Designing a nanobody against a family 2 glycosyltransferase

A methionine on a helix beside a β-strand is the landmark of this site on a glycosyltransferase family 2 protein from Bacillota. The binder is a nanobody of 121 residues, numbered sequentially along its chain.

The target sequence, possibly a single domain, is MSKVSIIVPIYKVENFLGRCINSIVNQSYKNLEIILVDDGSPDKCGVMIDEYKKSDSRIISLHKKNGGLSDARNYGMKYVTGEYVFFLDSDDYIELDTIEYLVENIKKTMLT

The starting nanobody is QVQLVESGGGLVQAGGSLRLSCTASGYTSGITRLAWYRQAPGKERELVAAIDSGGGTRYADSVKGRFTISRDNTKNTVSLQMDSLKPEDTAVYYCNALVLLERFGMSEQFWGQGTQVTVSS

The methionine is target M77, touched at the outset by binder R33 and L98. The nanobody's CDR3 loop pairs backbone to backbone with target E83 and V85 and reaches a second helix carrying target L102 and I106. All structures and binding outcomes here are computational estimates, and none has been measured. Each round alters the best design so far, called the parent.

Round 1. The replacements are F to M at position 104 and S to Y at position 107, both in CDR3. F104 lies against target N105, I106 and T109, while S107 shares a backbone hydrogen bond with target V85. The variant underperforms in silico and is dropped. M104 loses T109, and Y107 keeps the bond while adding contact with target V85 and F87. A large ring may sit awkwardly beside the paired strands, although either change could be responsible.

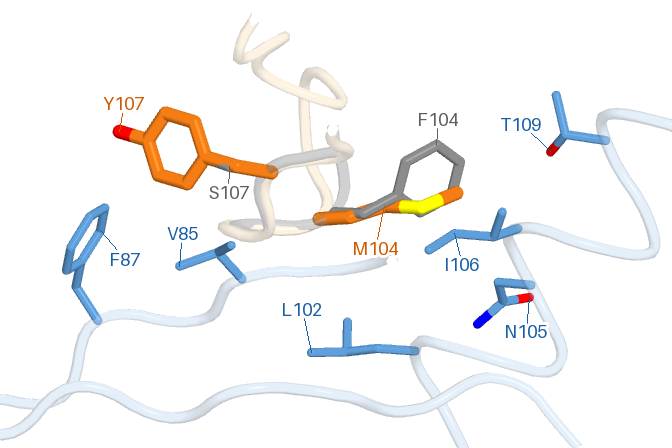
F to M at 104 and S to Y at 107 near target V85, F87, N105, I106 and T109, with old side chains gray, new ones orange and target residues blue. Each close-up shows one of several predicted models, with close polar atoms joined by dashes; the text follows the consensus of the predictions, so the two can differ.

Round 2. CDR3 receives R to E at position 103 and E to R at position 108. R103 has no lasting target contact, and E108 touches target Y84 close to the like-charged E83. The pair is predicted to improve binding and is carried forward. R108 forms a salt bridge with E83 and touches target Y84 and M110, while binder M106 gains target V103. Since E103 makes no steady contact here, relief of charge repulsion is the likeliest explanation.

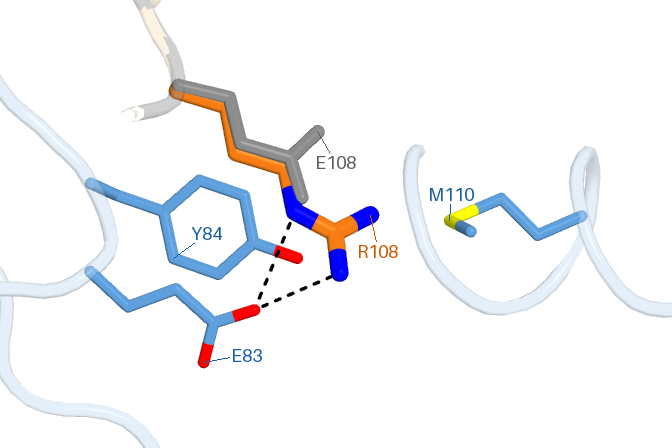
E to R at 108, with target E83, Y84 and M110.

Round 3. The changes are R to L at position 58, in CDR2, and Q to H at position 109, in CDR3. R58 forms a salt bridge with target D71 and touches N74, while Q109 hydrogen-bonds to the backbone of target G82 and E83. The variant underperforms badly in silico, so the parent stays. The complex cannot be modelled reliably, leaving no contacts to explain the loss.

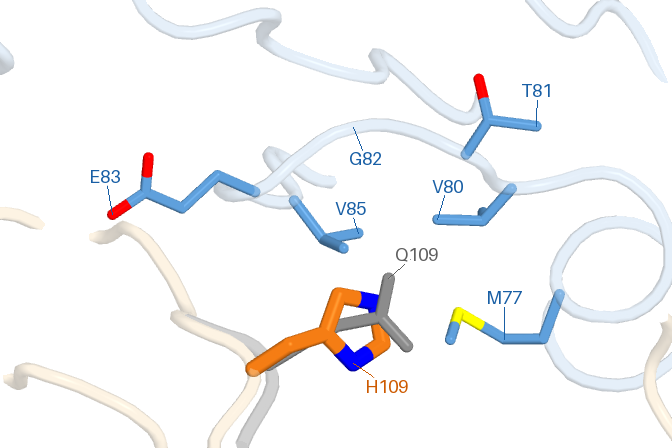
Q to H at 109, with target M77, G82, E83 and V85.

Round 4. Next come G to S at position 56, in CDR2, and Q to M at position 109. G56 has no steady contact, and Q109 bonds to the backbone of target G82 and E83. This design outperforms the parent in silico and succeeds it. M109 gives up the G82 bond, keeps the E83 bond, and lies against target M77, E83 and V85. A flexible nonpolar chain probably suits this largely hydrophobic patch. S56 makes no steady contact, though an indirect contribution is possible.

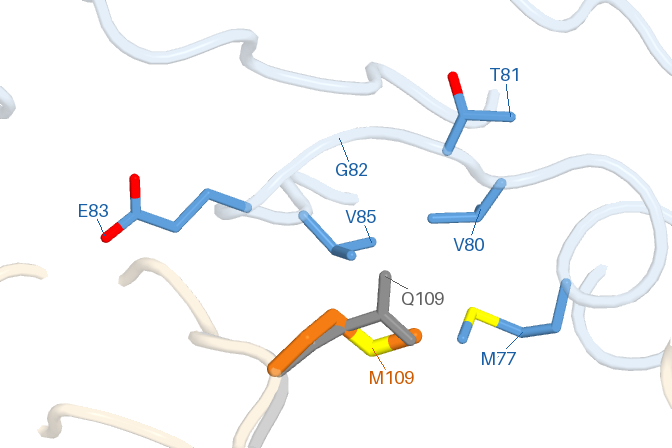
Q to M at 109, with target M77, G82, E83 and V85.

Round 5. This round combines R to M at position 58 with F to P at position 104. R58 pairs with target D71 and touches N74, while F104 rests on target N105, I106 and T109. The combination is predicted to improve binding and becomes the parent. M58 trades the salt bridge for contact with target N74, Y75 and K78. P104 only grazes target F86 and L102, but binder L101 gains target Y84, and binder E103 gains target L102 and N105. Proline may shape the loop so that its neighbors fit better, though the credit cannot be divided between the replacements.

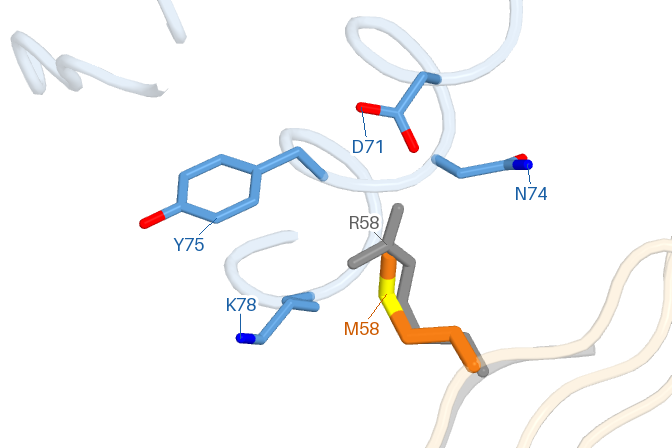
R to M at 58, with target D71, N74, Y75 and K78.

Round 6. The replacements are D to L at position 52, in CDR2, and M to W at position 109. D52 hydrogen-bonds to target N74, and M109 covers target M77, E83 and V85. Together they are predicted to impair binding severely, and neither is kept. L52 touches N74 but cannot bond to it. W109 adds target V80 and a bond to G82, yet loses the backbone bond with E83. Binder E103 gains a bond to target N105, while framework L47 leaves target K78. The lost hydrogen bonds probably outweigh the gains.

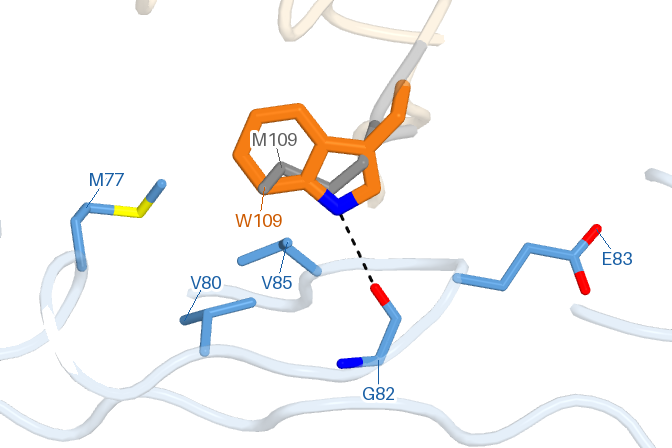
M to W at 109, with target M77, V80, G82, E83 and V85.

Round 7. CDR3 takes M to F at position 106 and S to P at position 107. M106 nestles among target V4, Y84, F86, L102 and I106, and S107 pairs with target V85. The design falls far below the parent in silico and is discarded. No dependable bound arrangement emerges, so any reason is conjecture. Proline lacks the backbone NH used in strand pairing, and a rigid ring may not fit where methionine does.

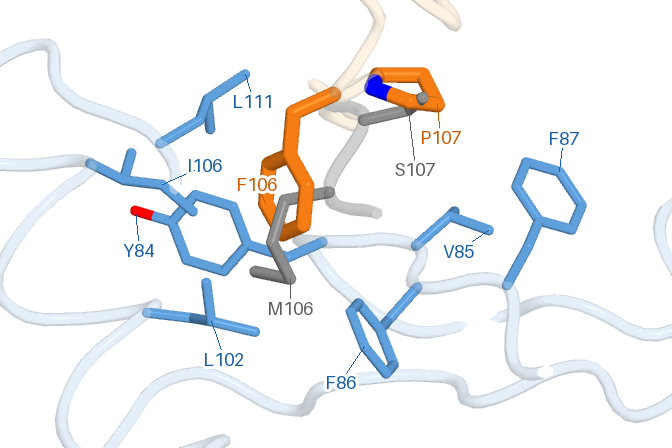
M to F at 106 and S to P at 107, with target Y84, V85, F86, L102 and I106.

Round 8. The changes are M to L at position 106 and R to H at position 108. M106 occupies its hydrophobic pocket, while R108 pairs with target E83 and touches Y84. They are predicted to impair binding, and the parent stands. L106 holds target F86, L102 and I106 but loses V4 and Y84. H108 offers E83 a hydrogen bond in place of the salt bridge. Poorer filling of the pocket is a plausible cause, though it is not isolated.

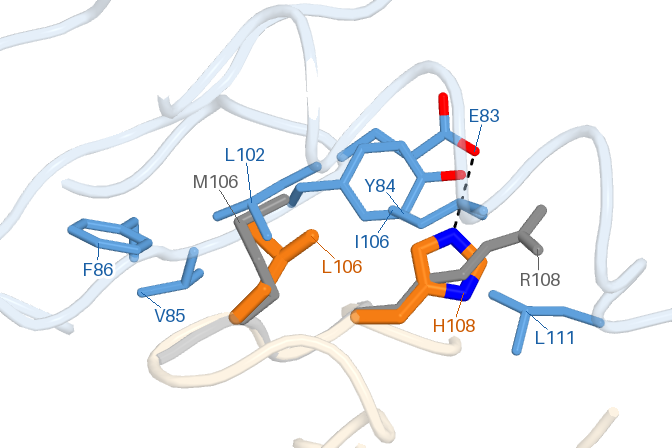
M to L at 106 and R to H at 108, with target E83, Y84, F86, L102 and I106.

Round 9. Here the pair is M to I at position 106 and R to P at position 108, again altering the pocket residue and the partner of target E83. The variant performs about as well as the parent in silico and is not adopted. The isoleucine keeps target V4, Y84, L102 and I106, exchanging F86 for V103. P108 touches target Y84 and I106. Framework Y37 gains target K78 and V80, and framework R45 gains target T81, while binder R33 and L98 leave M77 and binder M58 leaves K78. The salt bridge appears dispensable when other contacts compensate.

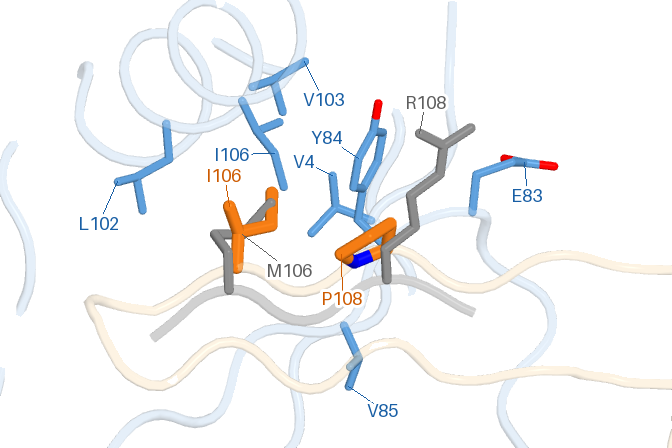
M to I at 106 and R to P at 108, with target V4, E83, Y84, V103 and I106.

Round 10. The replacements are P to F at position 104 and S to D at position 107. P104 brushes target F86 and L102, and S107 bonds to target V85. The design underperforms in silico and is set aside. F104 regains target N105, I106 and T109, but binder E103 loses target L102, N105 and I106. D107 keeps the backbone bond. The ring may displace E103, and the new charge beside a nonpolar strand may add a cost.

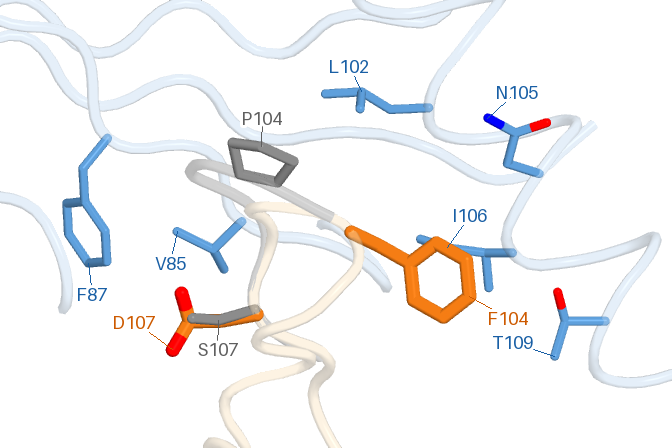
P to F at 104 and S to D at 107, with target V85, F87, N105, I106 and T109.

Round 11. CDR3 receives L to K at position 98 and P to V at position 104. L98 sits against target M77, V85 and F87, while P104 makes only light contact. The pair is predicted to impair binding greatly and is rejected. K98 retains only M77. V104 meets target L102, N105 and I106, which binder E103 loses, and binder R108 gains target M110. Placing a charge in a hydrophobic cluster is probably the larger penalty.

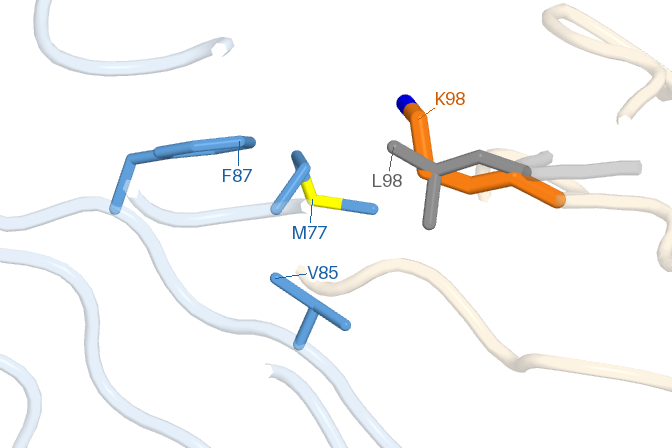
L to K at 98, with target M77, V85 and F87.

Round 12. This round pairs R to L at position 33, in CDR1, with E to L at position 103. R33 touches target M77, and E103 lies along target L102, N105 and I106. In silico the variant underperforms, leaving the parent in place. Both leucines keep the same partners, and binder R108 gains target M110, so the contacts do not explain the decline.

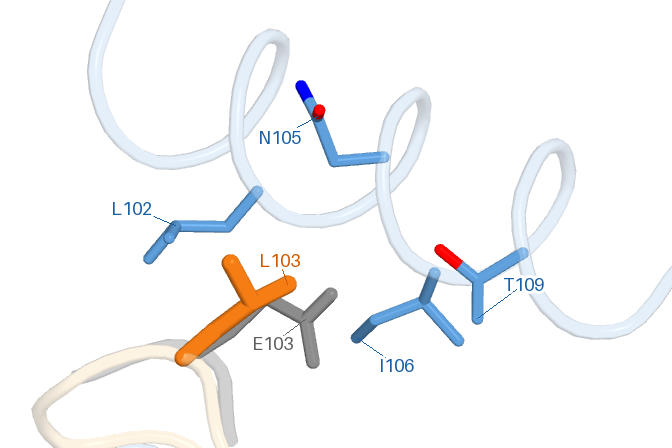
E to L at 103, with target L102, N105 and I106.

Round 13. The changes are S to H at position 56 and L to W at position 101, in CDR3. In the parent, S56 skims target N74, and L101 touches target Y84 and I106. The changes are predicted to impair binding and are not retained. H56 finds no steady partner, and W101 exchanges Y84 for target T109 and M110. Binder R108 gains contact with target E83 and M110, but binder E103 loses target L102 and I106, and binder G105 loses its backbone bond with target F87. The bulky ring probably shifts the loop.

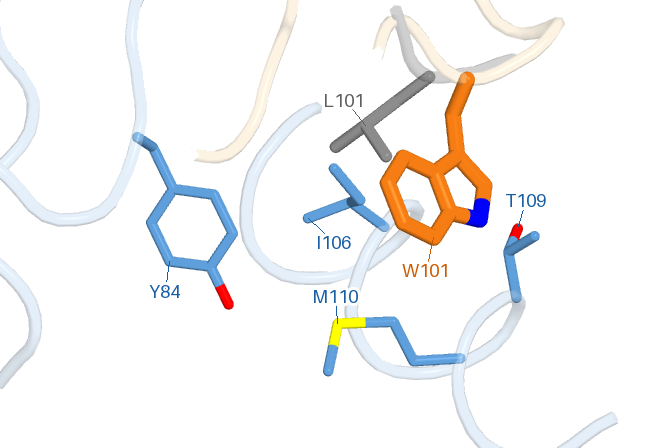
L to W at 101, with target Y84, I106, T109 and M110.

Round 14. Next are R to L at position 33 and P to S at position 104. R33 rests on target M77, and P104 grazes target F86 and L102. This design underperforms in silico and is dropped. L33 keeps M77, and S104 faintly contacts target L102 and I106. Binder E103 again loses its hold on the helix. Since even a small residue at 104 accompanies this loss, proline's backbone constraint seems to matter, although L33 may share the blame.

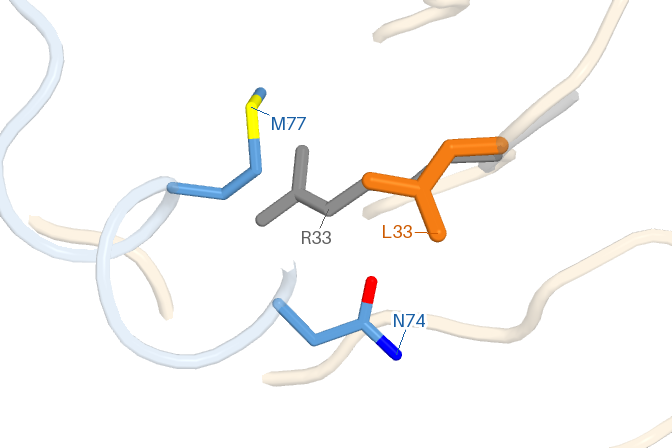
R to L at 33, with target N74 and M77.

Round 15. The replacements are R to S at position 33 and L to Y at position 101. R33 reaches target M77, while L101 spans target Y84 and I106. They are predicted to impair binding sharply, and the parent is kept. S33 no longer reaches the target, Y101 keeps only I106, and binder E103 loses target N105 and I106. Added contact from binder R108 to target E83 and binder M109 to target V80 does not compensate. Uncovering M77 and crowding the loop may both contribute.

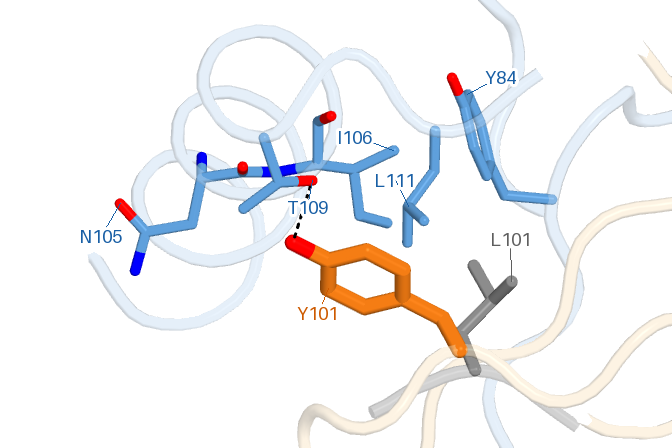
L to Y at 101, with target Y84, N105, I106 and T109.

Round 16. This round combines D to L at position 52 with M to L at position 109. D52 bonds to target N74, and M109 lies on target M77, E83 and V85. The variant underperforms in silico and is not carried forward. L52 merely brushes target S70 and N74. L109 keeps the E83 backbone bond and V85 but misses M77. The lost N74 bond and leucine's shorter reach are both plausible causes.

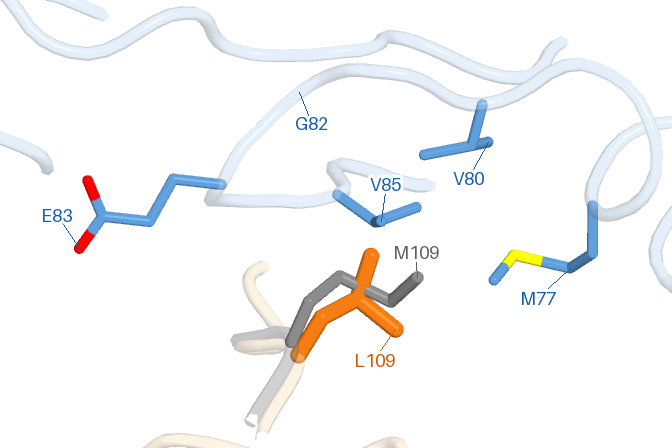
M to L at 109, with target M77, E83 and V85.

Round 17. CDR3 takes G to V at position 105 and S to E at position 107. The old residues form backbone bonds with target F87 and V85, respectively. The pair is predicted to impair binding severely and is discarded. V105 touches target F86 but loses the F87 bond, while E107 keeps its bond. Binder M106 gains target V103, but binder L101 loses target Y84, and binder E103 loses target N105 and I106. Glycine probably permits a backbone shape that valine resists, and the added charge may also hurt.

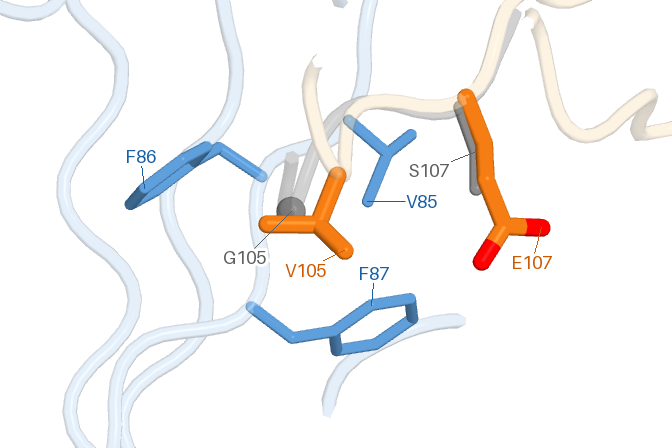
G to V at 105 and S to E at 107, with target V85, F86 and F87.

The best design comes from round 5 and carries S56, M58, E103, P104, R108 and M109. It far outperforms the starting nanobody in silico, and its interface is predicted with confidence.

Its sequence is QVQLVESGGGLVQAGGSLRLSCTASGYTSGITRLAWYRQAPGKERELVAAIDSGGSTMYADSVKGRFTISRDNTKNTVSLQMDSLKPEDTAVYYCNALVLLEEPGMSRMFWGQGTQVTVSS

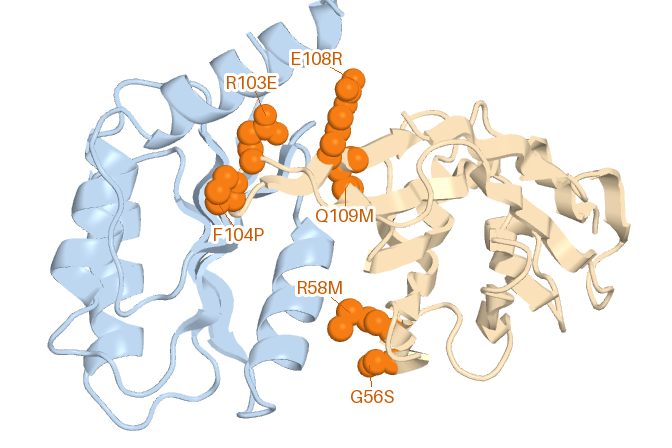
The final complex, with the target pale blue, the binder pale orange and the side chains that differ from the start as orange spheres.

The predictions favor a CDR3 that pairs with the target's strand through binder positions 105, 107 and 109, with glycine at 105 and serine at 107. Nonpolar side chains flank this pairing. Binder L98 and M109 cover target M77 and V85, binder L101 spans target Y84 and I106, and methionine, or possibly isoleucine, at 106 fills the pocket bounded by target V4, Y84 and L102. Proline at 104 appears to hold binder E103 against the helix, and arginine at 108 suits target E83, though its salt bridge seems replaceable. Outside CDR3, the predictions favor arginine at 33 over target M77, aspartate at 52 bonding to target N74, and methionine at 58 along target N74, Y75 and K78.

Because the replacements come in pairs, the warnings about individual positions are inferences. The predictions disfavor an acid at 108, a charge at 98, aromatic rings at 101, 106 or 109, and bulky, acidic or proline residues at 107. Above all, they disfavor extra side-chain contact gained at the expense of backbone pairing or the fit of neighboring residues.